Binder mutations against a Burkholderiales RES domain protein

The target is a RES domain-containing protein from Burkholderiales. Its site spans helices, strands and loops, and mixes aromatic, aliphatic and polar side chains. All structures and binding effects described here come from computational prediction, not laboratory measurement.

Target sequence: MWHGGRRWNERPAVQPPKQGRYECGPGIYLTNQYERARHKYARGNGVTTLVSMKDNISWLEQKSLPLQVMQDYVRQTRGFRKRDELLADLATSASRLGNDLIPASYLVNLCVYYDVLSGSQGVRLAAWLVEQGIDASLYNVNLEEQWVIVFNPAIIERYRTVPAAEVSLEQYNLPRLNLPFK

Starting minibinder, 69 residues: GKEIDFENGSYLGMTREEYIEALFIQFKRTAELFGFNVSEEEIRKFVKENVNKQYHDAFKAFFKKFKDR

A model of the two together, with the target as the first chain:
């Protein structure tokens, strides 16, 4: 996977968004396409970093959590905006499923919808997802491109900054992850 | 929010057509996850009508339109 942005002198941490907001939620954004990392994320003074992840990643899209666990996060998080609306929508989602065990991506998508991930709130959500045993999210941009949004930096196994002149044609489009979810 | 100007640039390194595909894939997945009553044809129409929105704004509009339909 490729990262574009600040040089990694050590394993990165999830940071608040420096400009704008998180597009697909909080985390460290990786792409399998070099030009995405170079054009969007490296932006002039940035670098591109080749990143290897460990094999046994716990994906957000494959996890369900008890409704109460998600509601407790919303109730207990200081400075949380739209608390009542989000609690109600989580309860409605559980009722529609007929199940108190609901997809963890419901919480993340509702937080994006209500625009409540500004400042430290996104970093706090990522840390909470790690506490629930959830390492990363997968975003399918198209048939060829995937983004990985890392909540848990411990899944980053190896990393190396690669100067543009050293990037081979084979590295421009790294293989998609073959994951068993839609 | 600020609109995307595809005549003078790209968005996230995507052309307009690439962004349409990305929005469609993501919004189809969102509709399936939340059980929205929306067809692939309706999602395609929505995406084309909102392609000049940045992702967060397009997502909020999609969710708002179909959440309680």
């Amino acid at each position: 996977m490729w990262h574009g942005g600040r040089r990694w002198n050590e394993r990165p941490a999830v940071q608040p968004p420096k400009q704008g907001r998180y597009e697909c939620g909080p985390g460290i954004y990786l792409t399998n396409q070099y030009e995405r990392a170079r054009h969007k994320y490296a932006r002039g003074n940035g670098v591109t970093t080749l990143v290897s992840m460990k094999d046994n990643i716990s994906w957000l899209e494959q996890k369900s959590l008890p409704l109460q666990v998600m509601q407790d996060y919303v109730r207990q998080t200081r400075g949380f905006r739209k608390r009542d609306e989000l609690l109600a929508d989580l309860a409605t989602s559980a009722s529609r499923l007929g199940n108190d065990l609901i997809p963890a991506s419901y919480l993340v998508n509702l937080c994006v919808y209500y625009d409540v991930l500004s400042g430290s709130q996104g970093v706090r959500l990522a840390a909470w997802l790690v506490e629930q045993g959830i390492d990363a999210s997968l975003y399918n941009v198209n048939l060829e491109e995937q983004w990985v949004i890392v909540f848990n930096p411990a899944i980053i196994e190896r990393y190396r900054t690669v100067p543009a002149a050293e990037v081979s044609l084979e590295q421009y489009n790294l293989p998609r992850l073959n994951l068993p979810f839609k | 929010g600020k609109e995307i100007d595809f005549e003078n640039g790209s968005y996230l390194g995507m052309t307009r057509e690439e962004y349409i595909e990305a929005l469609f894939i993501q919004f189809k997945r969102t509709a399936e996850l939340f059980g929205f009553n929306v067809s692939e044809e309706e999602i395609r129409k929505f995406v084309k009508e909102n392609v000049n929105k940045q992702y967060h704004d397009a997502f909020k509009a999609f969710f708002k339109k179909f959440k309680d339909r």

Each candidate carries mutations in the binder and is compared with the parent, meaning the best design so far.

1. Problem: Ala22, in the binder's first helix, touches target Val141. What does p.Ala22Gln do? Solution: It is predicted to be strongly deleterious. No reliable binding mode emerges, perhaps because a polar amide is poorly suited to the nonpolar surface of the valine.

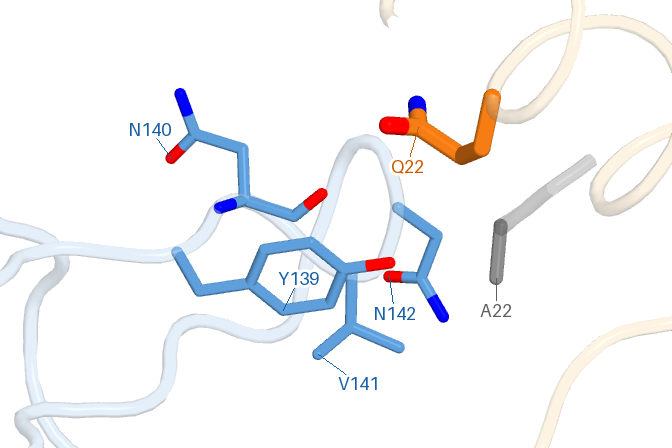
The p.Ala22Gln mutation, with the old side chain gray, the new one orange, and target Tyr139, Asn140, Val141 and Asn142 blue. Dashes in these pictures mark polar contacts in a single prediction; the discussion ignores those that don't recur across predictions.

2. Problem: Binder Gln26, also in helix 1, lies against target Tyr139. How does p.Gln26Phe fare? Solution: The prediction is deleterious, and the binder's placement becomes uncertain. Although two aromatic rings can stack, this position may need the hydrogen bonding that glutamine offers.

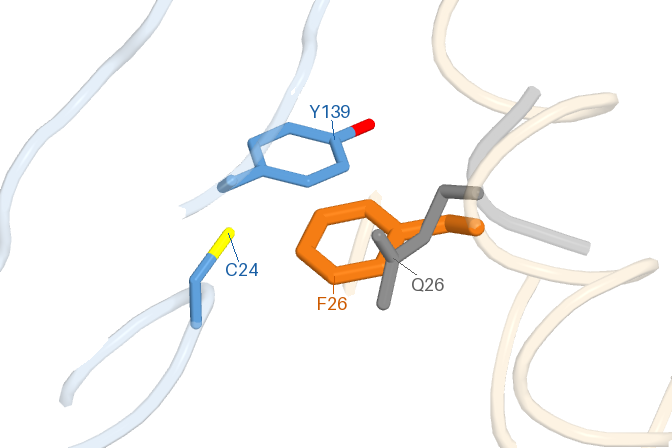
The p.Gln26Phe mutation beside target Cys24 and Tyr139.

3. Problem: What if p.Gln26Val replaces the same glutamine next to target Tyr139? Solution: This is predicted to be strongly deleterious, with no dependable pose. Valine is short, nonpolar and branched close to the backbone, so it may sacrifice reach, polarity and helix stability together.

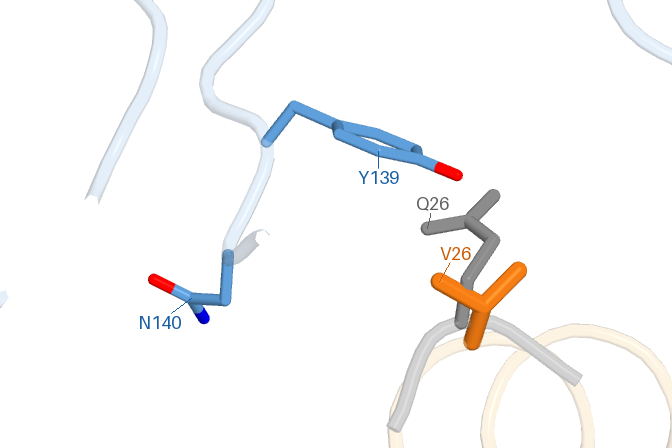
The p.Gln26Val mutation with target Tyr139 and Asn140.

4. Problem: The mutation p.Ala22Leu enlarges the helix 1 side chain facing target Val141. What follows? Solution: It is predicted to be beneficial, and this candidate becomes the parent. Leucine retains the valine contact and reaches target Trp147, while binder Met14 loses touch with target Val141. The larger hydrophobic group probably fills space that alanine leaves empty.

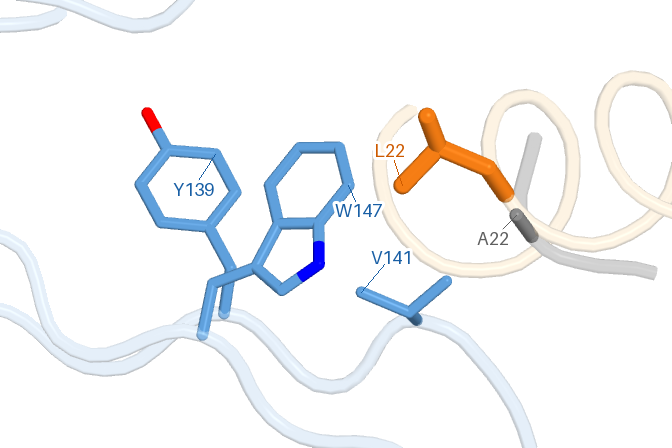
The p.Ala22Leu mutation among target Tyr139, Val141 and Trp147.

5. Problem: Binder Arg29 in helix 1 contacts target Glu61 and hydrogen bonds to the backbone of target Leu138. Binder Tyr55 in helix 3 rests on target Glu23 and Cys24. What comes of combining p.Arg29Thr and p.Tyr55Arg? Solution: The pair is predicted to be strongly deleterious and yields no trustworthy complex. Losing the tyrosine's packing may matter, but the two effects cannot be separated.

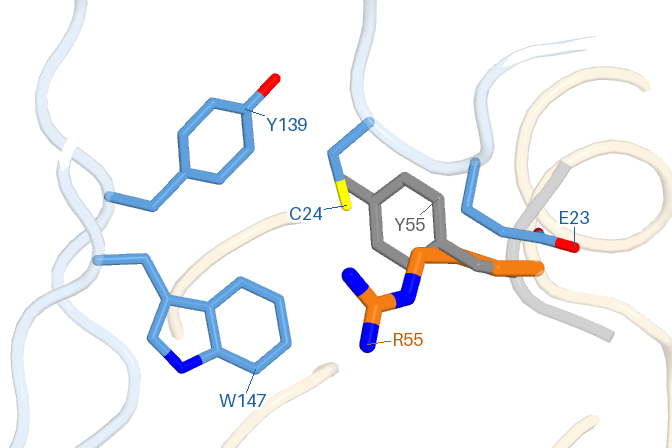
The p.Tyr55Arg mutation, overlaid on the parent's pose, with target Glu23, Cys24, Tyr139 and Trp147.

6. Problem: Binder Glu21 in helix 1 meets target Asn142. What is the effect of p.Glu21Met? Solution: A strongly deleterious effect is predicted. Methionine still meets the asparagine, but binder Leu22 trades target Trp147 for Tyr139, and binder Leu12 loses target Lys40. These shifts suggest a disturbed fit, though they do not clearly explain so large a penalty.

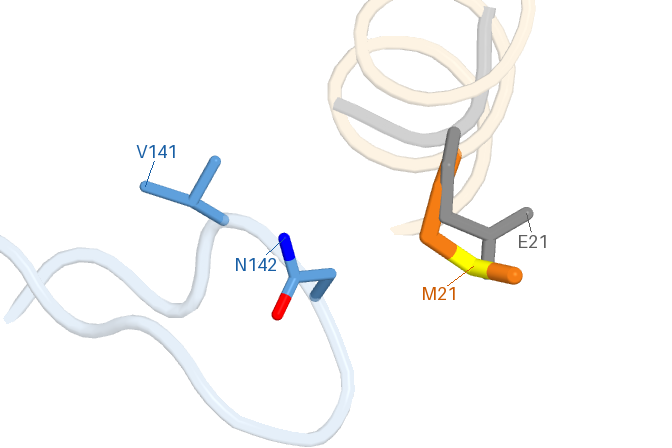
The p.Glu21Met mutation near target Val141 and Asn142.

7. Problem: Leu12, in a binder loop, touches target Lys40 and hydrogen bonds through its backbone to target Arg36. How does p.Leu12Tyr compare? Solution: It is predicted to be strongly deleterious, leaving the binding mode unresolved. The rigid, bulkier ring might displace the loop from the position its backbone bond requires.

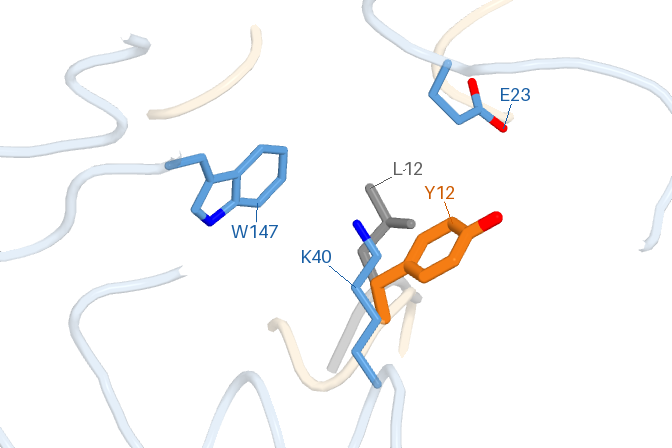
The p.Leu12Tyr mutation with target Glu23, Lys40 and Trp147.

8. Problem: Binder loop residue Met14 contacts target Arg36 and Trp147. Binder His56 in helix 3 sits among target Arg21, Glu23, Val112 and Asp115, making side-chain and backbone hydrogen bonds. What happens with p.Met14Trp plus p.His56Tyr? Solution: Together they are predicted to be strongly deleterious, and the binder cannot be placed with confidence. Either larger side chain could crowd its surroundings, so neither can be singled out.

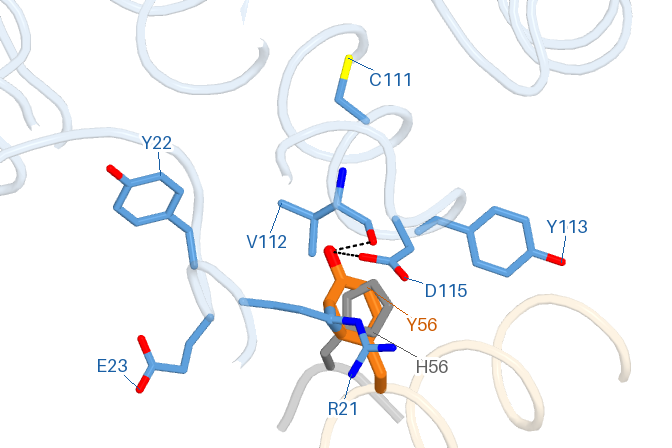
The p.His56Tyr mutation amid target residues including Arg21, Glu23, Val112 and Asp115.

9. Problem: On its own, p.Met14Gln changes the loop methionine lying against target Arg36 and Trp147. What results? Solution: The candidate is predicted to be strongly deleterious and has no convincing pose. Since glutamine is similar in length, the likely cause is loss of nonpolar character beside the tryptophan.

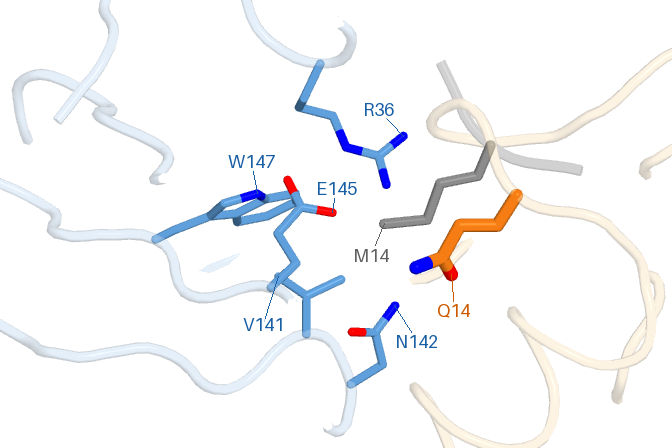
The p.Met14Gln mutation with target residues including Arg36, Val141 and Trp147.

10. Problem: Binder His56 hydrogen bonds to target Arg21 and also touches target Val112 and Asp115. How does p.His56Asp fare in this part of helix 3? Solution: The prediction is strongly deleterious, with no well-defined complex. Aspartate could attract the arginine, but it may be too short to preserve the histidine's contacts and may be repelled by target Asp115 and Glu23.

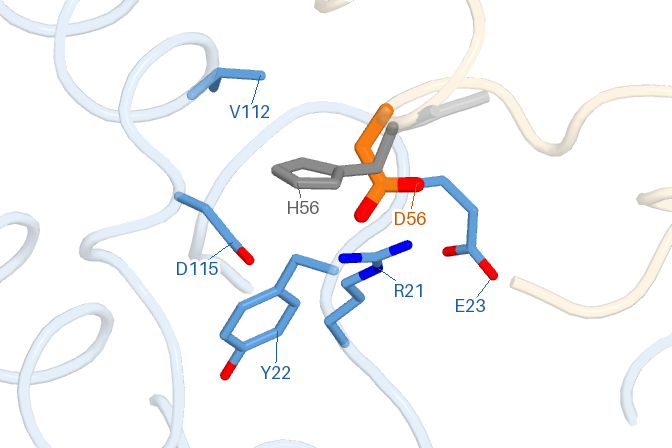
The p.His56Asp mutation among target Arg21, Tyr22, Glu23, Val112 and Asp115.

11. Problem: Binder Glu18 in helix 1 forms a salt bridge with target Arg36. What does p.Glu18Trp do? Solution: It is predicted to be strongly deleterious, and no reliable arrangement appears. Tryptophan removes the charge pair and adds bulk, possibly unsettling an arginine that also holds the binder's loop.

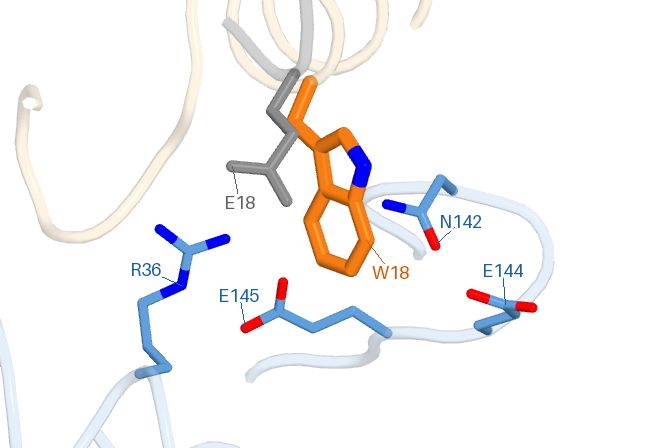
The p.Glu18Trp mutation near target Arg36, Asn142, Glu144 and Glu145.

12. Problem: Binder Leu22 in helix 1 nestles against target Val141 and Trp147. What follows from p.Leu22Phe? Solution: A beneficial effect is predicted, making this the new parent. Phenylalanine keeps both partners, while binder Arg29 gains contact with target Tyr139 and binder Lys64 draws away from target Tyr113. The broad ring probably covers the hydrophobic patch more fully than leucine does.

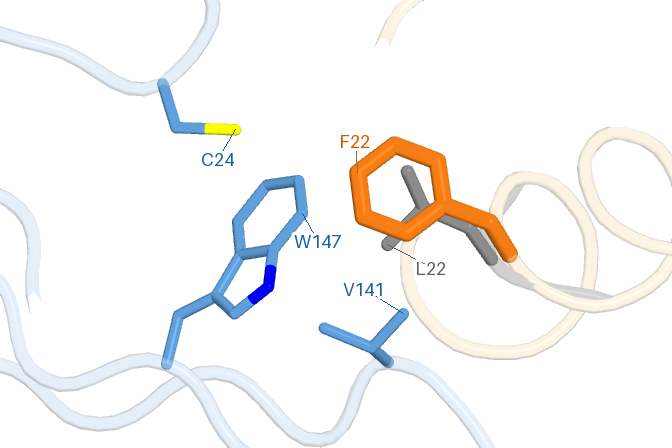
The p.Leu22Phe mutation with target Cys24, Val141 and Trp147.

13. Problem: Binder Leu33 in helix 1 lies across target Pro103, Ser105 and Tyr106, its backbone hydrogen bonding to the tyrosine. How does p.Leu33Arg compare? Solution: It is predicted to be deleterious. Arginine instead reaches target Glu61 and hydrogen bonds to target Ser105 and the Lys182 backbone. Despite some gains elsewhere, binder Phe34 loses target Leu110 and binder Phe59 loses target Tyr113. The new polar bonds apparently fail to repay the lost hydrophobic packing.

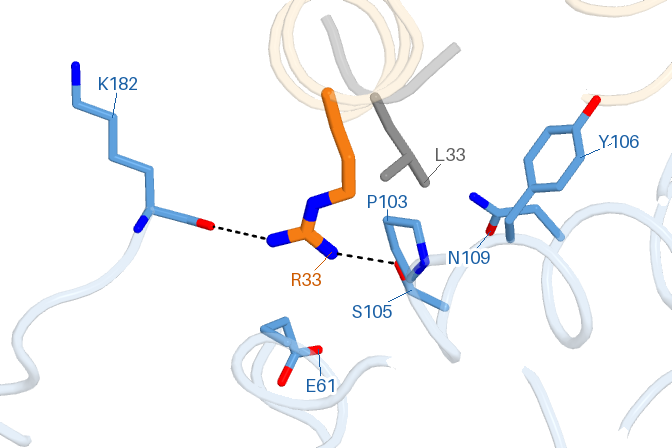
The p.Leu33Arg mutation with target residues including Glu61, Ser105, Tyr106 and Lys182.

14. Problem: Binder Lys64 in helix 3 only grazes target Tyr113. What is the effect of p.Lys64Asp? Solution: The mutation is predicted to be beneficial and is carried forward. Aspartate both rests against the tyrosine and hydrogen bonds to it. A carboxylate is a good acceptor for a phenolic hydroxyl, which plausibly accounts for the gain.

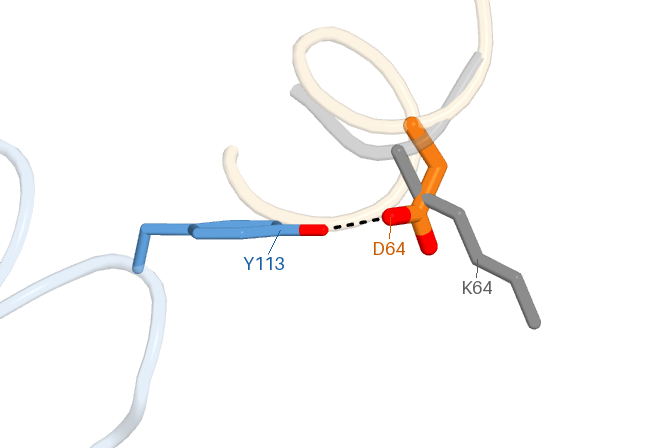
The p.Lys64Asp mutation beside target Tyr113.

15. Problem: Binder Arg29 in helix 1 forms a salt bridge with target Glu61 and bonds to the target's Leu138 backbone. Binder Phe63 in helix 3 contacts target Leu110 and Tyr113. What happens with p.Arg29Asp plus p.Phe63Met? Solution: The combination is predicted to be beneficial, and both mutations enter the parent. Aspartate pairs with target Lys182, methionine keeps only the tyrosine contact, and binder Leu33 gains target Asn109. The replacement salt bridge may help, but neither mutation is tested alone.

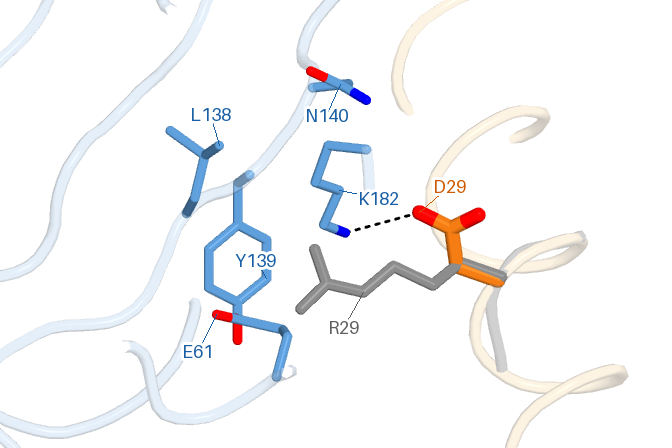
The p.Arg29Asp mutation with target residues including Glu61, Leu138 and Lys182.

16. Problem: The backbone of binder loop residue Leu12 bonds to target Arg36, and binder Gln26 in helix 1 now bonds to the target's Asn140 backbone. What comes of p.Leu12Phe with p.Gln26Arg? Solution: This pair is predicted to be deleterious. Phenylalanine keeps the backbone bond and adds target Glu23 and Trp147, while arginine bonds to target Asn109 and touches target Tyr139. Losing the glutamine's bond may outweigh these additions, although either mutation could be responsible.

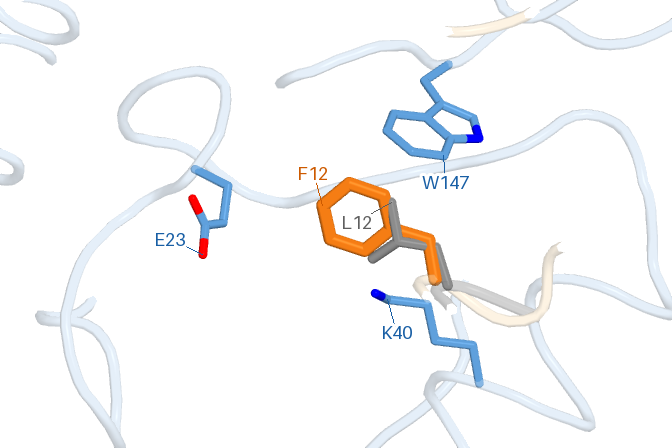
The p.Leu12Phe mutation near target Glu23, Lys40 and Trp147.

17. Problem: Binder Lys60 in helix 3 leans on target Tyr113. How does p.Lys60Phe fare? Solution: It is predicted to be strongly deleterious. Phenylalanine still meets the tyrosine, but binder Asp64 loses its packing there and binder Leu33 loses target Asn109. The ring may crowd its neighbor, though the contacts explain the size of the drop poorly.

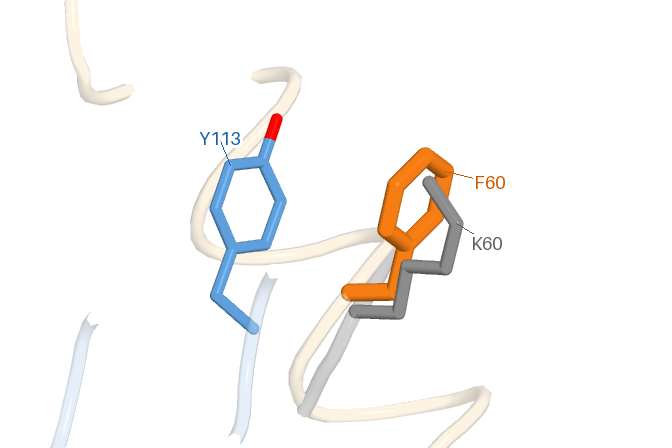
The p.Lys60Phe mutation beside target Tyr113.

The best design overall is candidate 15, whose predicted binding is far better than that of the start and whose interface is modelled with confidence. Relative to the starting sequence, it carries p.Ala22Phe, p.Arg29Asp, p.Phe63Met and p.Lys64Asp.

Final sequence: GKEIDFENGSYLGMTREEYIEFLFIQFKDTAELFGFNVSEEEIRKFVKENVNKQYHDAFKAFMDKFKDR

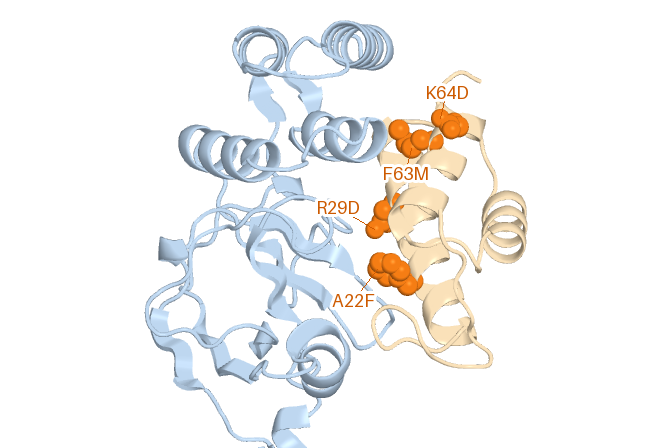
The final complex, with the target pale blue, the binder pale orange and the side chains that differ from the start as orange spheres.

Against this target, the predictions favor hydrophobic anchors bordered by well-placed polar groups. In binder helix 1, position 22 wants a large nonpolar side chain over target Val141 and Trp147, with phenylalanine the best of those tried. Binder Leu33 and Phe34 cover the surface around target Tyr106 and Asn109. Binder Glu18, Glu21 and Gln26 are best retained, as are Leu12 and Met14 in the loop beside target Arg36.

In binder helix 3, the favored design sets Tyr55 against target Glu23 and Cys24, and His56 and Asp57 against target Arg21. Binder Phe59, Lys60, Met63 and Lys67 surround target Tyr113, with Asp64 supplying a hydrogen bond acceptor. Binder Asp29, which faces target Lys182, and Met63 are supported only as a pair.

The predictions discourage polar replacements at binder positions 14, 22 and 33, nonpolar ones at 21 and 26, aspartate at 56, and aromatic rings at 12, 18 and 60. Extra contacts alone do not ensure better predicted binding, particularly when they displace existing packing or hydrogen bonds.